Interviewer: A proline in a loop stands out at this site on the bacterial plasmid maintenance system killer protein, and the binder facing it is a nanobody.

Target: MIKDFKDKGLSELFETGKTSKIDQKMHQRIKVRLDRLEQAASPSDMRLPGFNFHPLSGFNPTRYTVHVNGPWCITFEFLNGDAYNVDFEQYH

Starting nanobody: EVQLVESGGGLVQPGRSLTLSCAASGFTIDDFGMGWYRQAPGKQRELVAAIDDGSTYYADSVKGRFTISRDNAKNSIYLQMNSLRPEDTALYYCAAADQRTGEEYWGQGTQVTVSS

In silico complex, binder last:
């Protein structure tokens, strides 16, 4: 389950289906990825085609990323079936 | 020489059904997340359905109408598409991601056209 968000646009989109804080062209891809993350039992459940799932170097606890569109990614930590500090970041 | 080969596309009337097949070669699908994507002209490619070791995912637009399945013995996945609508018209791609390494493979696509 997703336990918290760092990004308000993501939390609004996940909870209400809408947000003005994120370009609407990305909303569907974000919803797909957040829905999968809500159901995930382990980080590897995010390894679906098109997601480009991988861990980020230099974080403790480990942070993971999935690609959304262009430079935009959803990042998160994962522990015991739950996702934490879910954020929406530009990553190069 | 990994390949994913889709088949079963075609022109159908609204309300009808099609079954898409995707045969994998050069790897076994057992340890892969598998999925169907679609892309209509002028639109972004979107995930339609995905399957791994017992979990399935469906986009909201297809829930209750489409069913993904896998047959490890035939090294294949399928998409049963019922109650087809004109908005389902797209090029449908089979895709795979290695759940250990993240390496991805994509098919060339099969066209589905839903029109009167």
């Amino acid at each position: 389950m997703i336990k918290d968000f760092k990004d308000k646009g993501l939390s609004e989109l996940f909870e209400t289906g809408k947000t003005s804080k994120i370009d609407q062209k990305m909303h569907q891809r974000i919803k797909v990825r957040l829905d999968r993350l809500e159901q995930a039992a382990s980080p590897s459940d995010m390894r679906l085609p098109g997601f480009n799932f991988h861990p980020l170097s230099g974080f403790n606890p480990t942070r993971y990323t999935v690609h959304v569109n262009g430079p935009w990614c959803i990042t998160f930590e994962f522990l015991n079936g739950d996702a934490y500090n879910v954020d929406f970041e530009q990553y190069h | 020489e990994v390949q994913l080969v889709e088949s079963g596309g075609g022109l159908v009337q609204p309300g009808r059904s099609l079954t898409l097949s995707c045969a994998a070669s050069g790897f076994t699908i057992d340890d892969f997340g598998m999925g169907w994507y679609r892309q209509a002209p002028g639109k972004q490619r979107e995930l339609v359905a995905a399957i791994d070791d017992g979990s399935t995912y469906y986009a909201d637009s297809v829930k209750g109408r489409f069913t993904i399945s896998r047959d490890n013995a035939k090294n294949s996945i399928y998409l049963q598409m019922n109650s087809l609508r004109p908005e389902d018209t797209a090029l449908y791609y089979c895709a795979a991601a290695d759940q250990r390494t993240g390496e991805e493979y994509w098919g060339q696509g099969t066209q589905v056209t839903v029109s009167s």

How do they meet?

Designer: That proline, Pro49, lies in the target's Arg47–Asn52 loop, and the binder's Tyr37, Ala95, Ala97, Glu104 and Trp106 gather around it. CDR2 reaches a neighboring target helix bearing Val32, Asp35 and Arg36. Numbering runs sequentially along each chain, without an antibody scheme. Nothing here is measured in a lab: the structures are predicted, and each effect is judged by how the model scores the interface.

Interviewer: The first round pairs Gly35→Asn in CDR1 with Ala96→Leu in CDR3. What happens?

Designer: Predicted affinity falls, so the start remains the running best. Both original residues only graze the target's Pro49, and the variant has no reliable pose. Crowding is plausible, but neither mutation can be singled out.

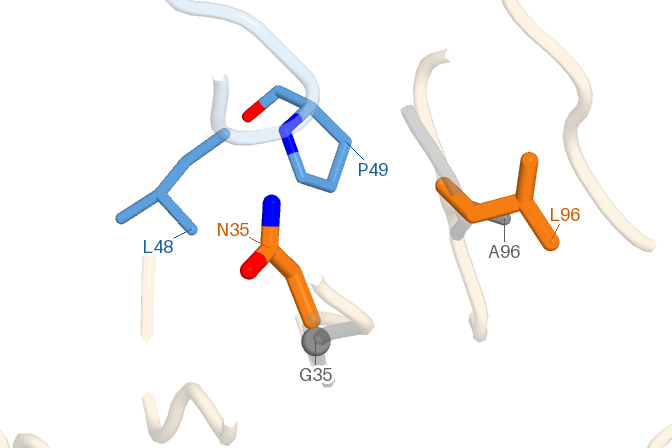
Gly35→Asn and Ala96→Leu overlaid on the earlier pose, with old side chains gray, new ones orange, and target Leu48 and Pro49 blue. Throughout, dashed lines are the polar contacts of just the one model drawn; only those that persist from model to model count as bonds in the text.

Interviewer: What about Ala97→Gly in CDR3?

Designer: It is computed to be unfavorable. Alanine's methyl rests against the target's Leu48 and Pro49, and without it the binder's placement becomes uncertain. Lost packing or a floppier loop could be responsible.

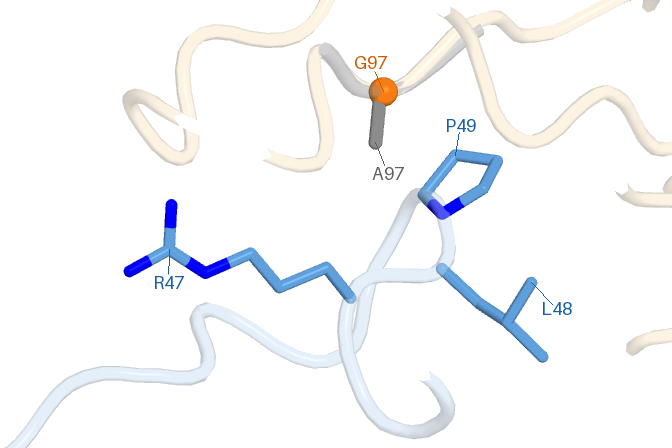
Ala97→Gly overlaid on the earlier pose, beside target Arg47, Leu48 and Pro49.

Interviewer: And Arg100→Phe, further along CDR3?

Designer: Predicted affinity is about the same, and arginine stays. Either residue hydrogen-bonds to the target's Arg47 through its own backbone, which probably explains why the side chain matters little.

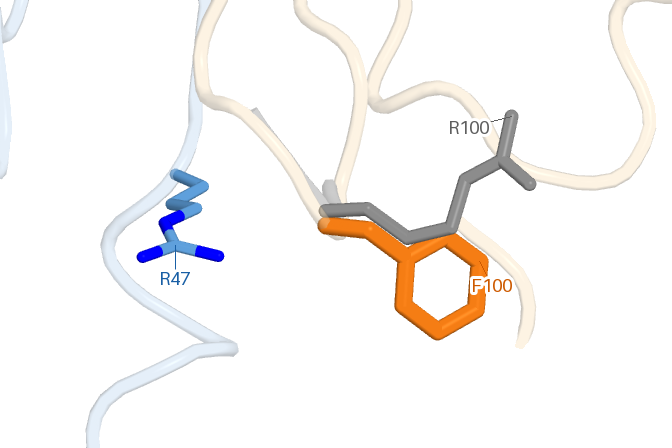
Arg100→Phe beside target Arg47.

Interviewer: How does Tyr57→Trp in CDR2 fare with Thr101→Ser in CDR3?

Designer: Predicted affinity rises, and both enter the running best. Tyrosine packed against the target's Val32; tryptophan also covers Asp35 and Arg36 and hydrogen-bonds to Asp35. The binder's Thr56 gains a backbone hydrogen bond to target Gln39, while position 101 just brushes Arg47 either way. The broader ring is the likelier cause, though it is never tested alone.

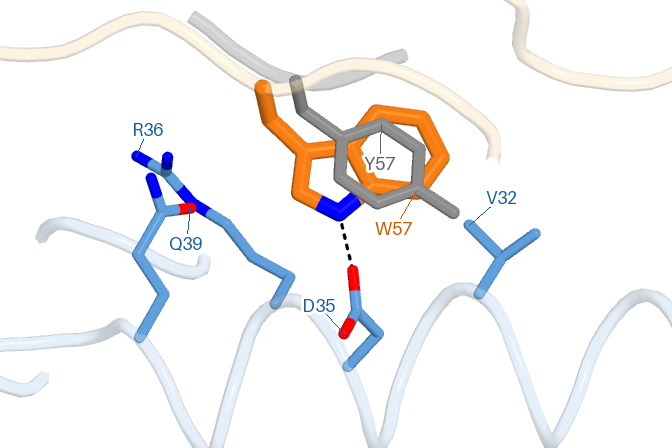
Tyr57→Trp with target Val32, Asp35, Arg36 and Gln39.

Interviewer: What do Ala95→Gly and Ser101→Arg do together in CDR3?

Designer: The pair is inferior by the score and is dropped. Glycine gives up most of alanine's contact with target Pro49, and arginine finds no stable partner. The binder's Trp57 now reaches target Gln39, but its Asp60 comes near the like-charged target Asp35. Lost packing and repulsion may both contribute.

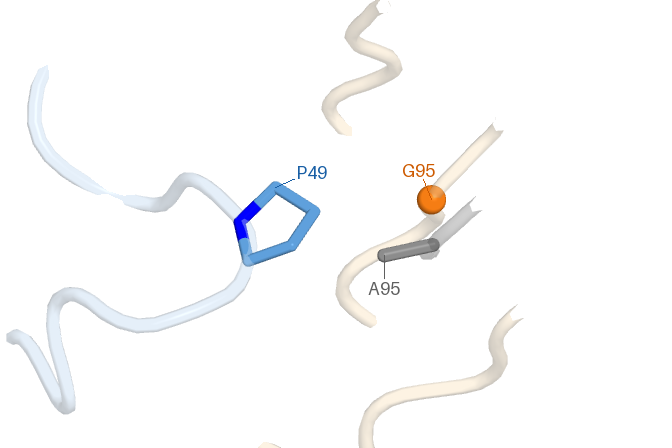
Ala95→Gly beside target Pro49.

Interviewer: And Ala97→Trp?

Designer: Predicted affinity is far lower. Alanine's packing against target Leu48 and Pro49 gives way to a complex that cannot be placed with confidence. Since glycine also loses, this spot seems sized for a small side chain.

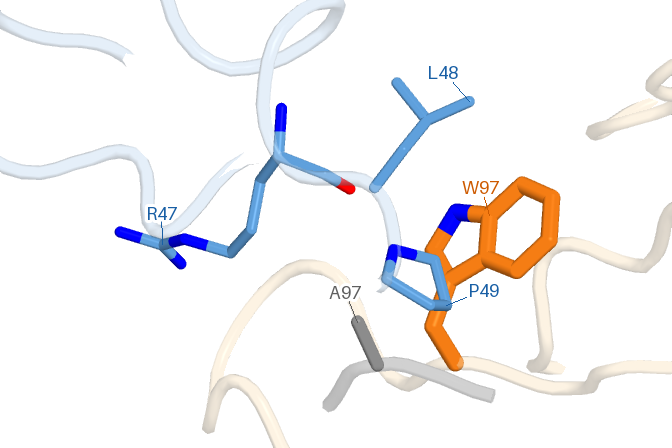
Ala97→Trp with target Arg47, Leu48 and Pro49.

Interviewer: What of Ser55→Glu in CDR2 with Glu104→Lys in CDR3?

Designer: They are computed to be strongly unfavorable. Serine hydrogen-bonded to the target's Arg36, while Glu104 lay against Pro49 and hydrogen-bonded to the Gly50 backbone. No dependable pose remains. Lysine cannot accept a hydrogen bond as glutamate does, but either mutation could be to blame.

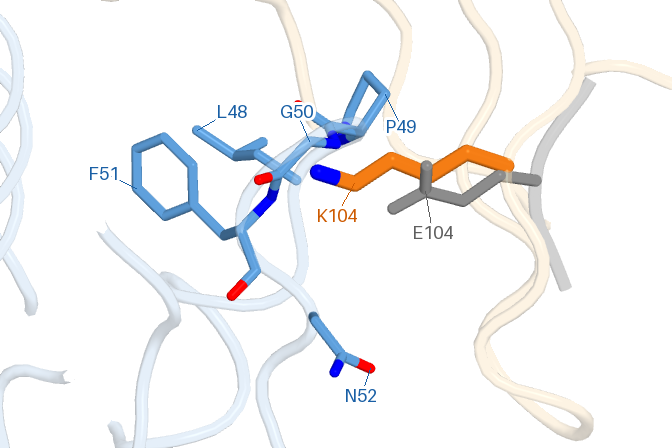
Glu104→Lys overlaid on the earlier pose, along target Leu48 through Asn52.

Interviewer: How about Glu104→Tyr alone?

Designer: Predicted affinity falls sharply, again without a settled pose. A bulky ring apparently cannot reproduce glutamate's fit against the target's Pro49 and Gly50.

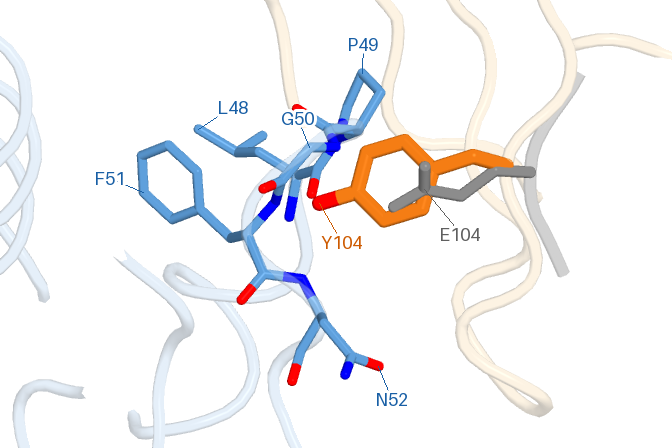
Glu104→Tyr overlaid on the earlier pose, along target Leu48 through Asn52.

Interviewer: What does Gly33→Ser do in CDR1?

Designer: Predicted affinity is much higher, making this the running best. Glycine only skimmed the target loop, whereas serine hydrogen-bonds to its Arg47 backbone and packs against Leu48. That seems to outweigh two lost contacts, binder Ala97 with target Leu48 and binder Trp106 with target Pro49.

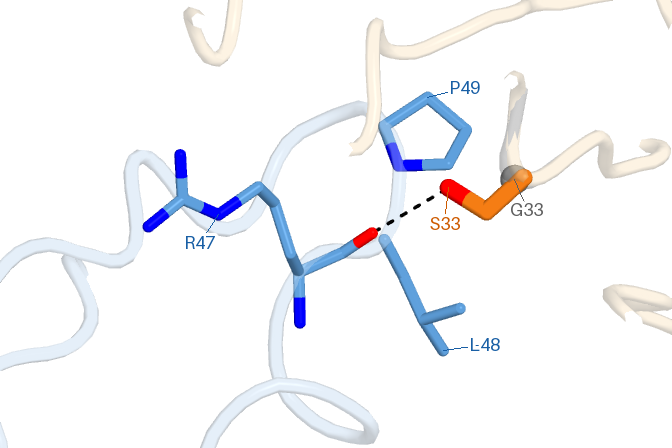
Gly33→Ser with target Arg47, Leu48 and Pro49.

Interviewer: The next round combines Ala97→Leu and Glu104→Met. How does it compare?

Designer: It is far inferior by the score. The binder adopts a different pose, with leucine against the target's Phe51 instead of Pro49. Methionine still touches Pro49 but lacks the bond to Gly50. Their separate costs are unknown.

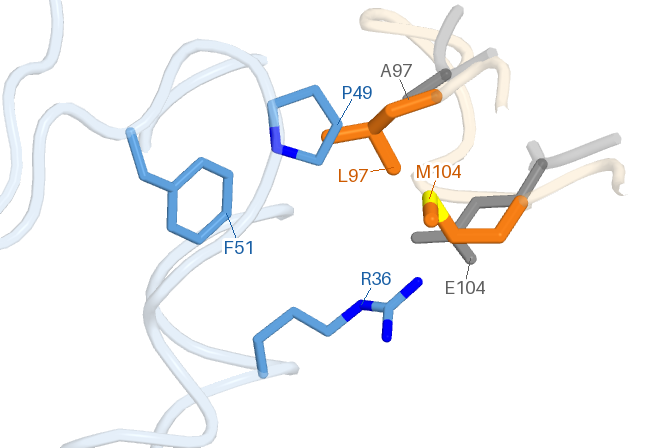
Ala97→Leu and Glu104→Met with target Arg36, Pro49 and Phe51, the old binder overlaid on the new pose.

Interviewer: And Asp52→Ser in CDR2?

Designer: That is computed to be favorable and joins the running best. Aspartate formed a salt bridge with the target's Arg36, but also sat near its negative Asp45. Neutral serine hydrogen-bonds to Arg36, presumably escaping the repulsion. A salt bridge has to be weighed against the charges around it.

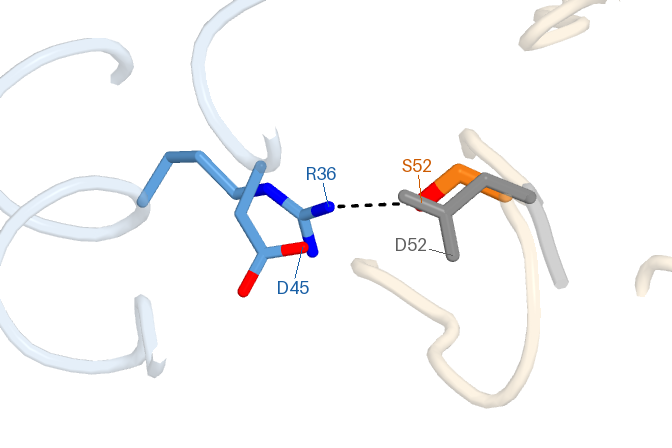
Asp52→Ser with target Arg36 and Asp45.

Interviewer: What comes of Glu104→His?

Designer: Predicted affinity falls steeply. Histidine keeps the packing against target Pro49 but loses the Gly50 hydrogen bond. The binder's Ser33, Leu47 and Thr56 also lose their respective contacts with target Leu48, Val32 and Gln39, suggesting that glutamate helps seat the whole interface.

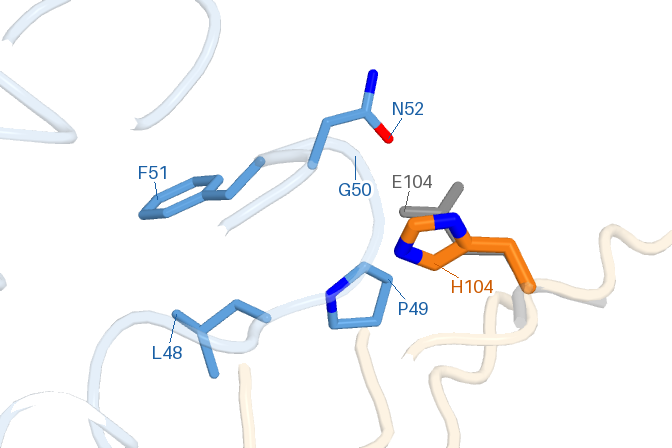
Glu104→His along target Leu48 through Asn52.

Interviewer: Back in CDR1, how does Gly35→Leu fare?

Designer: It is computed to be highly unfavorable. Glycine lightly touched the target's Pro49, and leucine yields no trustworthy pose. There may simply be no room for a large side chain, which would also fit the asparagine round.

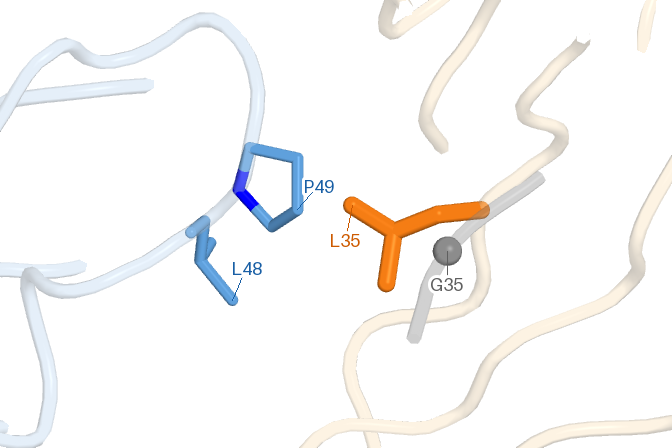
Gly35→Leu overlaid on the earlier pose, beside target Leu48 and Pro49.

Interviewer: And Ser52→Gly?

Designer: Predicted affinity is essentially unchanged, so serine stays. Glycine loses the hydrogen bond to target Arg36 and makes no lasting contact. The earlier gain here therefore probably owes more to removing the negative charge than to serine's bond.

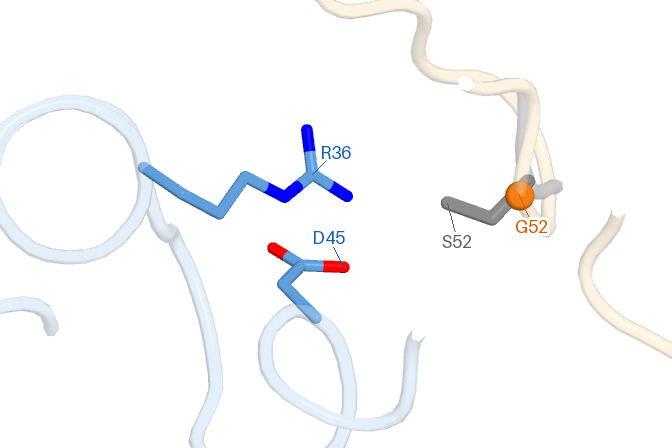
Ser52→Gly with target Arg36 and Asp45.

Interviewer: What about Tyr58→Leu in CDR2 with Gly102→Arg in CDR3?

Designer: The pair is roughly level by the score and is not kept. Position 58 loses a faint contact with target Asp35, while position 102 trades a glancing touch on target Arg47 for packing against His54. The new contact brings no evident net benefit.

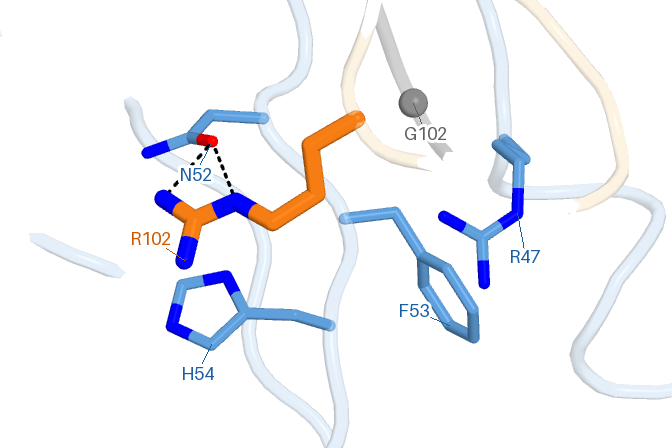
Gly102→Arg with target Arg47, Asn52, Phe53 and His54.

Interviewer: And Ala95→Arg in CDR3?

Designer: Predicted affinity is much lower. Alanine sat against the target's Pro49, and with arginine no convincing pose emerges. A long, charged side chain probably cannot fit that nonpolar contact.

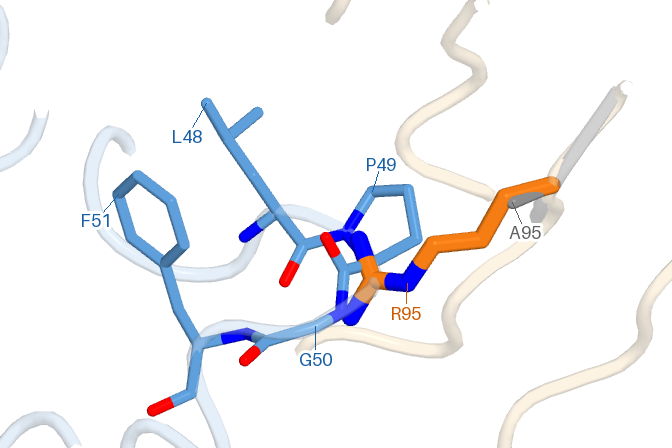
Ala95→Arg overlaid on the earlier pose, along target Leu48 through Phe51.

Interviewer: Which design ranks highest overall?

Designer: The one carrying Gly33→Ser, Asp52→Ser, Tyr57→Trp and Thr101→Ser. Its predicted affinity is far higher than the start's, and its interface is modelled with confidence.

Its sequence: EVQLVESGGGLVQPGRSLTLSCAASGFTIDDFSMGWYRQAPGKQRELVAAISDGSTWYADSVKGRFTISRDNAKNSIYLQMNSLRPEDTALYYCAAADQRSGEEYWGQGTQVTVSS

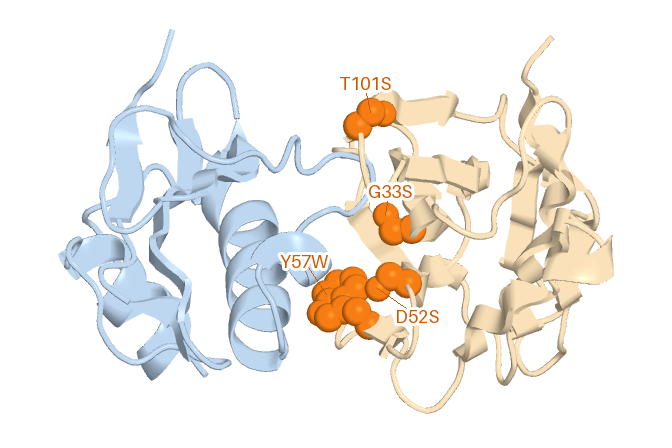
The final complex, with the target pale blue, the binder pale orange, and side chains that differ from the start as orange spheres.

Interviewer: So what does this target want from a binder?

Designer: The predictions favor a close fit around the target's Pro49, built from the binder's framework Tyr37, small alanines at 95 and 97, and glycine at 35. They also favor hydrogen bonds to that loop's backbone, from binder Ser33 to Arg47, Tyr37 to Pro49 and Glu104 to Gly50.

Against the target helix, they favor a small neutral residue at binder position 52 and probably a broad tryptophan at 57, with Ser55 bonding to target Arg36 and framework Leu47 covering target Val32 and Phe51. Binder positions 58, 100 and 102 look more tolerant. What they disfavor in the binder is bulk at 35, 95 or 97, trimming Ala97 and perhaps Ala95 to glycine, replacing Glu104, and a negative charge beside the target's Asp45.